# Shaping a nanobody against RidA

The nanobody covered a patch of two helices and an adjoining loop on RidA, an enamine deaminase of the YjgF/YER057c/UK114 family from Burkholderiales. This surface mixed small hydrophobic side chains with polar and charged ones.

Target sequence: MSSEPQKAAAAPVTHHNPSFLWDMSAGGFAQISVAEPGRLAFLSGQVAGAPNGEHMPPDLTSQAHIVAANLKMALTELGASANDVVMVRLYVVNATTGRFQQALTALRDTFSGGKPSITTIGVQALYTPDYQLEVEMVVRVP

Starting nanobody: QVQLQESGGGLVQPGGSLRLSCAASGTIISKKLMGWYRQAPGKERELVASISRGGSTIYAESVEGRFTISRDNVKNTLYLQMNSLKPEDTAMYYCRDLYGKSWGQGTQVTVSS

The two are predicted to dock like this:
Amino acid sequence: MSSEPQKAAAAPVTHHNPSFLWDMSAGGFAQISVAEPGRLAFLSGQVAGAPNGEHMPPDLTSQAHIVAANLKMALTELGASANDVVMVRLYVVNATTGRFQQALTALRDTFSGGKPSITTIGVQALYTPDYQLEVEMVVRVP
Amino acid sequence: QVQLQESGGGLVQPGGSLRLSCAASGTIISKKLMGWYRQAPGKERELVASISRGGSTIYAESVEGRFTISRDNVKNTLYLQMNSLKPEDTAMYYCRDLYGKSWGQGTQVTVSS
Repeated sequence: MSSEPQKAAAAPVTHHNPSFLWDMSAGGFAQISVAEPGRLAFLSGQVAGAPNGEHMPPDLTSQAHIVAANLKMALTELGASANDVVMVRLYVVNATTGRFQQALTALRDTFSGGKPSITTIGVQALYTPDYQLEVEMVVRVP
Repeated sequence: QVQLQESGGGLVQPGGSLRLSCAASGTIISKKLMGWYRQAPGKERELVASISRGGSTIYAESVEGRFTISRDNVKNTLYLQMNSLKPEDTAMYYCRDLYGKSWGQGTQVTVSS
């Protein structure tokens, strides 16, 4: 008679960079993310808008730090960590490679320890003209 | 109203260290997304580090691993520990609520070669 063995649970989200696709792992992302069955949370795009009508900073980097903080608070609300993030969509106004890199640098800790799939897109405008970026996420709720 | 007083700058050799302080009054820094900005001669002001209400920190790529932002909630003071300083770190440094509107006088950091 065996006692009930405790096996390590499979990771709730797995991330893959198969060799037939461009390897995104150096940037901290995956070409494919697979979530185990469970609840999925779909976050509205996060922007640097102030919750109490406070002045929003005009520059991309300050707004990216605000968005990163908002995303981390949302993960905490879900009881989730970076490992639970499945998909990220990053939208940047007046996009250049440099502006994408500035935004991704600010977001890196939010996804550290995980390798979510990502799409990055330059856009003409966001809902409010002053927004410099917006980030939406899909999260598997643990 | 809100007052932020930066201090701790100075002249330092490359490879040296400095700790900047930002004493706050009229606001509670533990309830804000706070950051350190710098402005080098001829350059635009840039955010180099931030710390959220929950204590999460974010760094610019140019300073990651060398600078550490922190705060003392009892003293209502924000800090920037700057290690392994380079001439490129020479700038006027400012602390700020990322949602704030005004800038203080800042504190000068000069890394002489």

The target's central helix, bearing Ser62, His65, Ile66 and Lys72, met the nanobody's framework and all three binding loops, CDR1 to CDR3. CDR2 also reached the flanking helix near target Ala106, while CDR3 lay against the target loop from Ala48 to Pro57. All structures and effects described here came from comparing computed models, and none was measured. Each step made one or two swaps in the working design, the best sequence up to that point.

## The target loop and the helices beside it

The first step changed Tyr99 to Met in CDR3, and the predicted consequence for complex formation was a large loss. Tyrosine had hydrogen-bonded to the backbone of target Ala48 and rested against Ala50, Glu54 and Ile66. Methionine cannot donate that bond, which may be partly why the variant had no reliable placement. Tyr99 stayed.

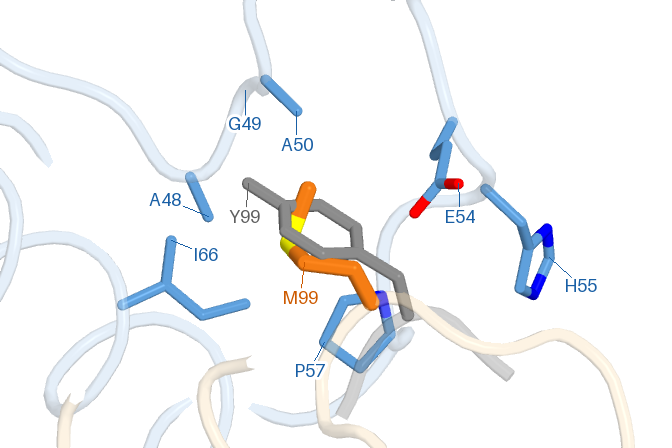
Tyr99 to Met, with the old side chain in gray, the new one in orange, and target residues including Ala48, Ala50 and Ile66 in blue. In every panel, a dashed line is a polar contact in that particular model; the text counts only contacts that most of the models share.

Ser56 to Tyr in CDR2 came with Tyr99 to Arg, and the result was a gain in predicted binding. Serine had touched target Lys72; Tyr56 also reached Ala69 and hydrogen-bonded to Thr110. Arg99 kept the old tyrosine's partners and added hydrogen bonds with target His55. Arginine's branched tip suits exposed backbone carbonyls, though either swap could have supplied the gain. Both entered the working design.

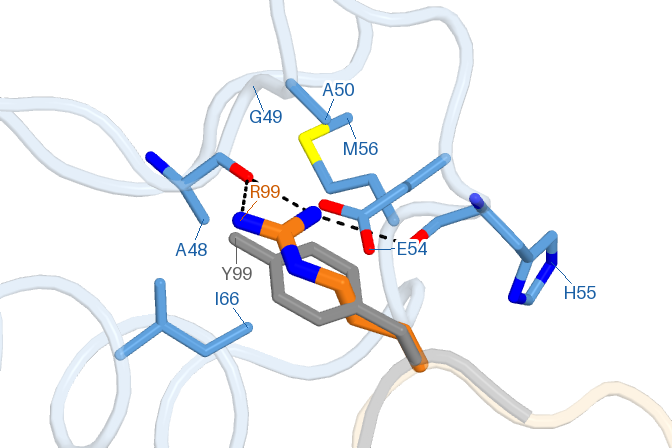
Tyr99 to Arg beside target Ala48, Glu54, His55 and Ile66.

As a result of Ser50 to Ala in CDR2 and Arg99 to Lys, predicted affinity fell sharply. Alanine removed the hydroxyl that had bonded to target His65, and lysine offered a smaller tip to the target loop. No dependable complex emerged, and both swaps were dropped.

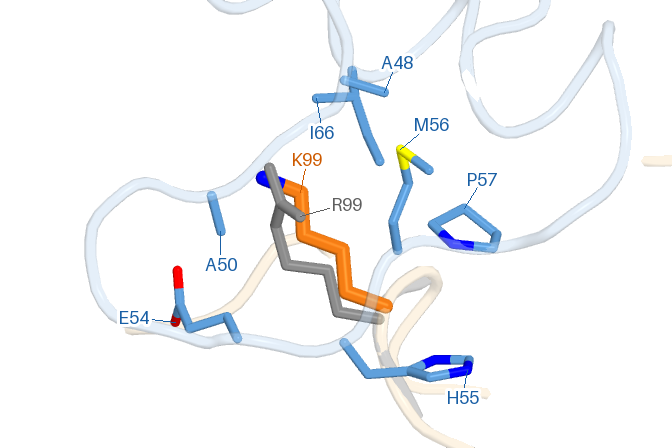
Arg99 to Lys, overlaid on the earlier design's pose, near target Ala48, Glu54 and His55.

In the variant with Tyr56 to Asp and Arg99 to Tyr, predicted recognition was poorer. Asp56 formed a salt bridge with target Lys72 but lost Ala69 and Thr110. Tyr99 lacked arginine's bonds to the target loop, although binder Leu98 regained a contact with target Ile66. The new charge pair apparently could not offset the losses, and neither swap was kept.

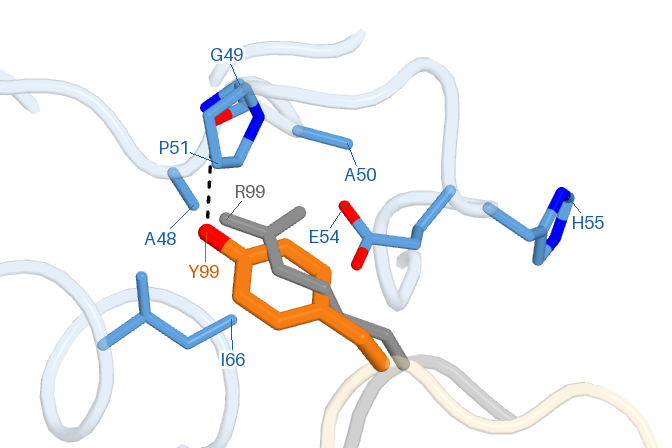
Arg99 to Tyr among target Ala48, Ala50, Glu54 and Ile66.

Tyr56 to Thr with Arg99 to Trp brought a large predicted loss in complex formation. Threonine may have been too short to reach target Thr110, and tryptophan too rigid for the loop, but there was no trustworthy pose to check. The working design stood.

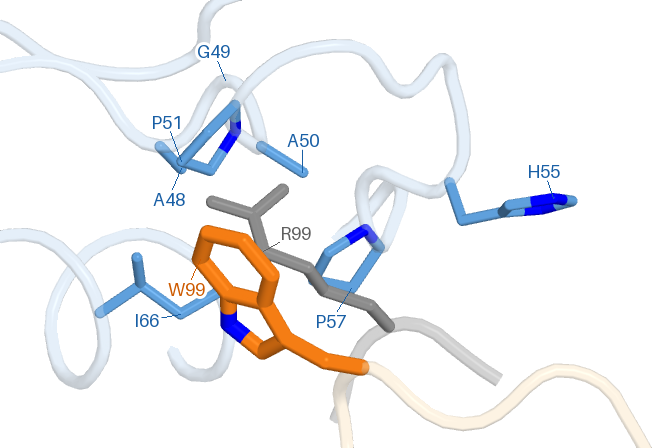
Arg99 to Trp near target Ala48, Ala50, His55 and Ile66.

For Ile58 to Leu in CDR2, the result was a loss in predicted binding. Isoleucine had lain between target His65 and Ala106, spanning the helices. Leucine kept His65 but traded Ala106 for Asp109, and binder Arg99 no longer pressed against target His55. Since the two side chains are isomers, shape probably mattered. Ile58 was retained.

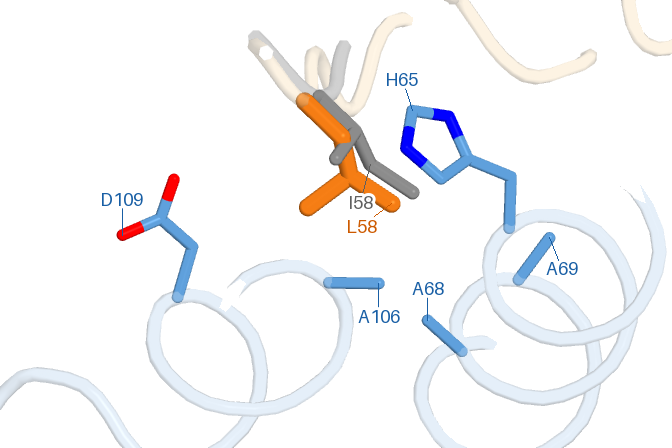
Ile58 to Leu beside target His65, Ala106 and Asp109.

With Ser52 to Thr in CDR2 and Arg99 to Gln, predicted affinity decreased greatly. Thr52 settled against target Ala69, which serine had only grazed, and binder Tyr56 and Leu98 gained contacts. Gln99, however, lost target Ala48 and Ala50 and held His55 only backbone to backbone. The looser grip on the loop probably outweighed the additions, and the pair was discarded.

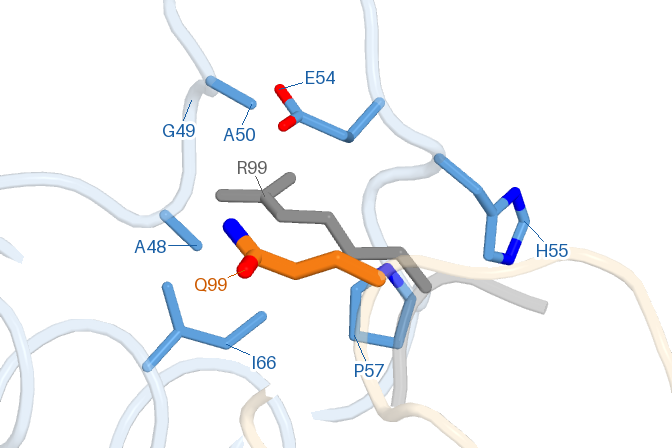
Arg99 to Gln near target Ala48, Glu54, His55 and Ile66.

## Along CDR3 and CDR1

In the Gly100 to Ala variant, predicted recognition was better. Glycine's backbone had hydrogen-bonded to target His55, whereas alanine only brushed it; elsewhere, binder Tyr56 gained contact with target Asp109. These contacts did not clearly explain the improvement, though alanine may have stiffened CDR3. Ala100 joined the working design.

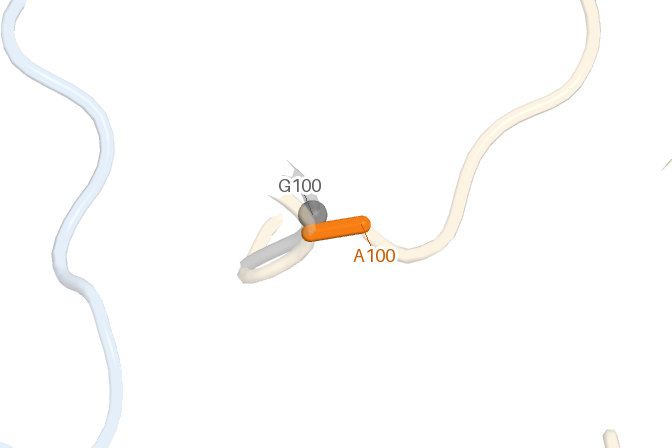
Gly100 to Ala, with no target residue near enough to be drawn.

Leu33 to Arg in CDR1 caused a large loss in predicted complex formation. Both side chains touched target Ile66 and Ala69, so the partners alone gave no explanation. Placing a charge against this hydrophobic patch was plausibly costly, and Leu33 stayed.

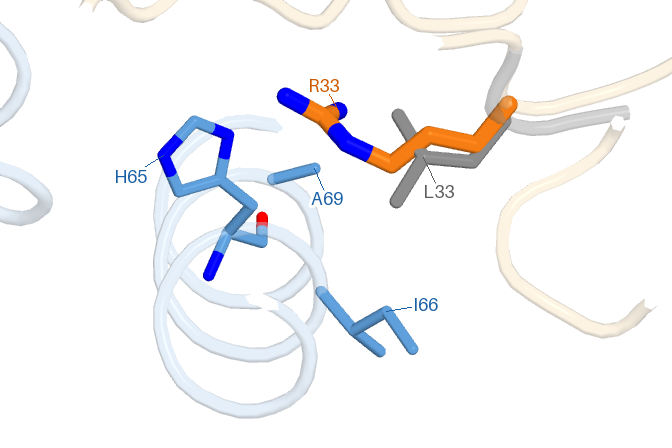
Leu33 to Arg facing target His65, Ile66 and Ala69.

For Asp97 to Glu in CDR3, predicted binding was about level with the working design. Neither side chain made a lasting contact with the target, so the extra length presumably had little to act on. Asp97 was kept.

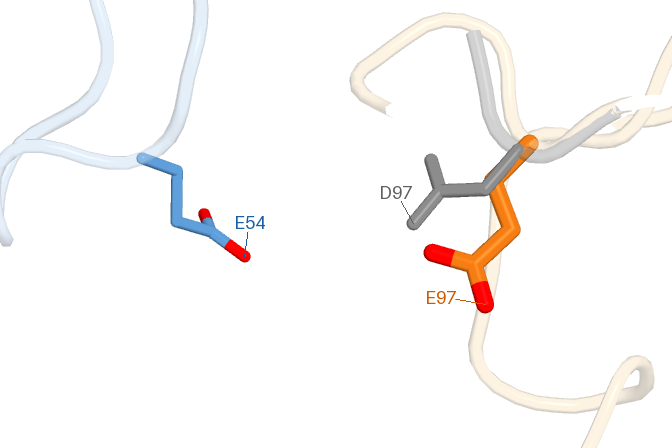
Asp97 to Glu, shown with target Glu54.

## Across the helical face

As a result of Gly54 to Glu and Tyr56 to Gln, both in CDR2, predicted affinity increased. The binder's new Glu54 lay against target Met73, where glycine had made no steady contact. Gln56 covered less surface than tyrosine but still touched target Lys72, and it hydrogen-bonded to Asp109 and Thr110. A flexible amide seemed to suit this polar site, although the credit could not be divided. Both swaps were carried forward.

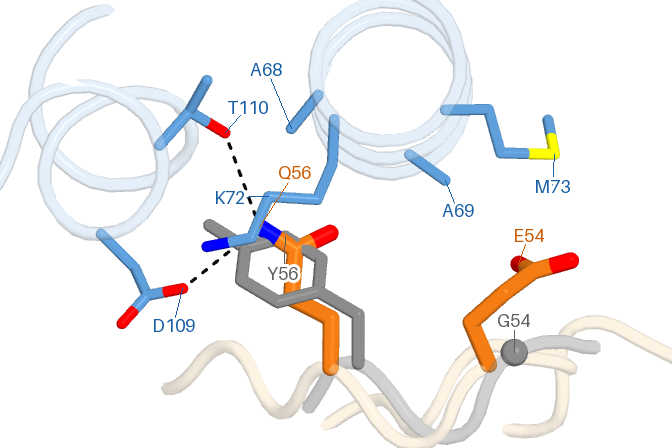
Tyr56 to Gln and Gly54 to Glu near target Lys72, Met73, Asp109 and Thr110.

Ile58 to Leu recurred in this new background, and predicted recognition was again poorer. Leucine held target His65 but once more lost Ala106, supporting the inference that isoleucine's branching fitted better between the helices. The swap was rejected.

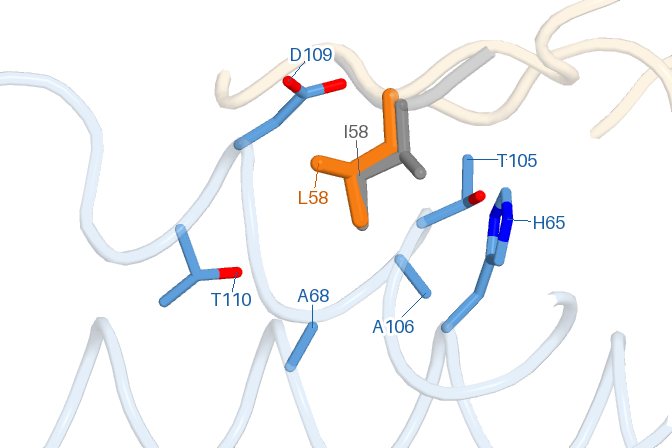
Ile58 to Leu among target His65, Ala68, Ala106 and Thr110.

The predicted consequence of Leu98 to Thr in CDR3 was a large loss in complex formation. Leucine had rested on target Ser62, and the variant could not be placed with confidence. The smaller, more polar threonine may have weakened that contact or disturbed CDR3 itself. Leu98 remained.

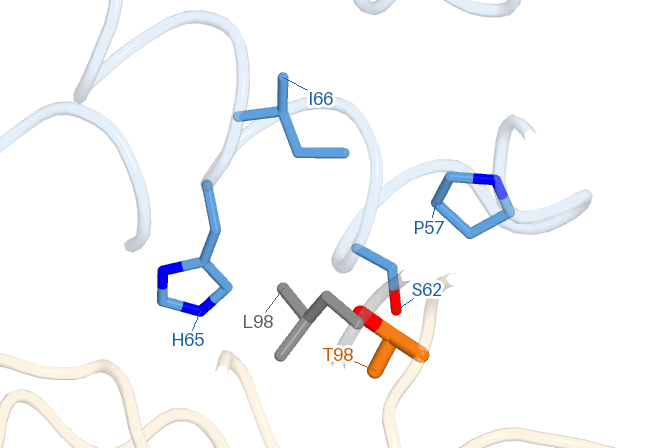
Leu98 to Thr beside target Pro57, Ser62, His65 and Ile66.

## The target loop and the flanking helix

For Thr57 to Arg in CDR2 with Arg99 to Ser, predicted binding fell far below that of the working design. Thr57 had only skimmed target Asp109, whereas Arg99 had bridged Ala48 and His55, probably beyond serine's reach. No convincing complex formed, and the two effects could not be separated. Neither swap was adopted.

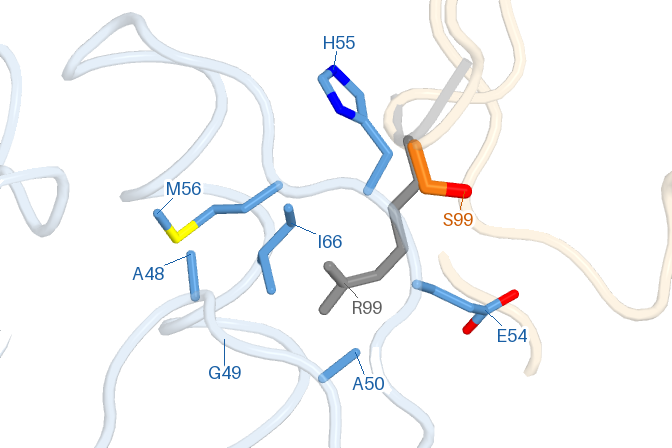
Arg99 to Ser, overlaid on the earlier design's pose, near target Ala48, Glu54 and His55.

With Arg99 to Tyr and Ala100 to Gly, which restored the starting CDR3, predicted affinity dropped steeply. Tyr99 touched only target Ala50 and Ile66, Gly100 had no stable partner, and binder Gln56 lost its bond to target Thr110. The missing hydrogen bonds were a likely cause, and Arg99 and Ala100 stayed.

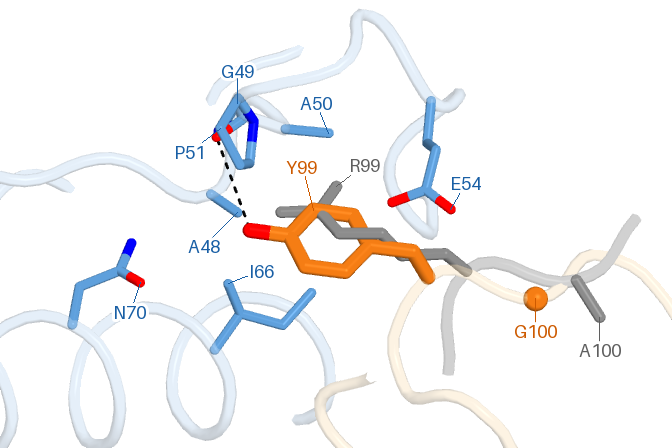
Arg99 to Tyr and Ala100 to Gly near target Ala48, Ala50, Glu54 and Ile66.

In the Ile58 to Lys variant, predicted recognition was much poorer. Lysine left target His65, touched Ala68 and hydrogen-bonded to Thr110 and the Ala106 backbone. Binder Gln56 lost its own bond to Thr110, while Arg99 gained a salt bridge with target Glu54. The new polar contacts apparently did not repay the loss of hydrophobic fit, and Ile58 was kept.

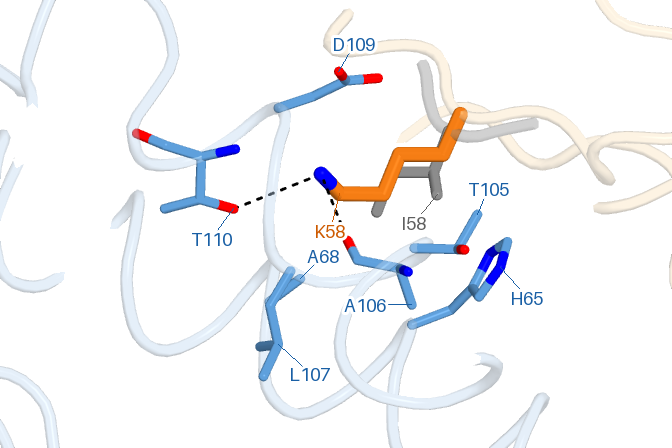
Ile58 to Lys among target His65, Ala68, Ala106 and Thr110.

Arg99 to Lys, this time alone, produced a large predicted loss in complex formation, with no reliable pose. Positive charge was therefore not enough. Arginine's broad, flat tip probably bridged the backbones of target Ala48 and His55 in a way that a single amino group could not. This swap could also account for the third step's loss, leaving the effect of binder Ser50 to Ala unknown. Arg99 remained.

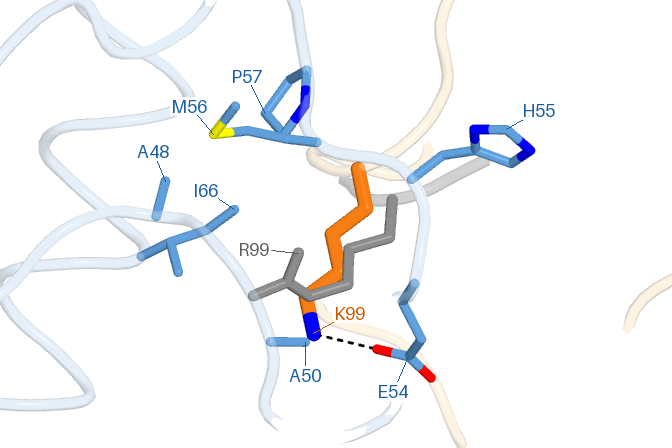
Arg99 to Lys beside target Ala48, Glu54, His55 and Ile66.

## The whole interface

The best design carried Gly54 to Glu, Ser56 to Gln, Tyr99 to Arg and Gly100 to Ala. Its interface was modelled with confidence, and its predicted binding was far better than that of the starting nanobody.

Final sequence: QVQLQESGGGLVQPGGSLRLSCAASGTIISKKLMGWYRQAPGKERELVASISREGQTIYAESVEGRFTISRDNVKNTLYLQMNSLKPEDTAMYYCRDLRAKSWGQGTQVTVSS

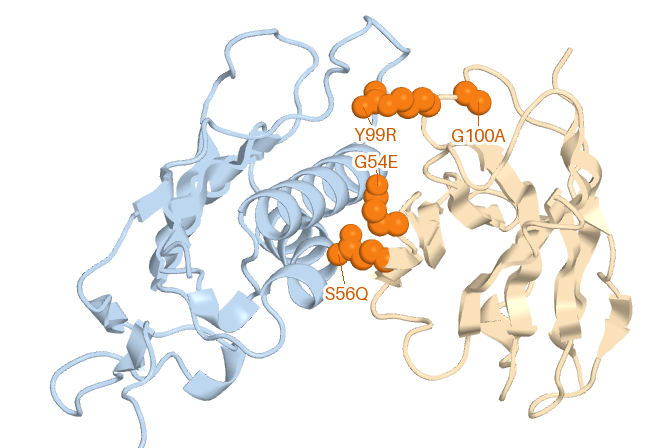
The final complex, with the target in pale blue, the binder in pale orange, and side chains that differ from the start as orange spheres.

At the target loop, the predictions favored arginine at binder position 99, donating hydrogen bonds to the backbone, and alanine over glycine beside it at 100. Along the central helix they favored hydrophobic binder residues: Leu33 against target Ile66, Leu98 against Ser62, and Ile58 between His65 and Ala106. In CDR2 they preferred the pairing of Gln56, bonded to target Asp109 and Thr110, with binder Glu54 against target Met73.

Binder Tyr37, Leu47 and Ser50 also held the central helix, Glu64 paired with target Arg108, and Lys101 touched target His55, but none was tested alone. The predictions disfavored replacing Arg99, even with lysine, placing a positive charge at 33 or 58, moving the branch at 58, or shrinking Leu98 to threonine. Added contacts did not help predicted binding when they came at the expense of these anchors.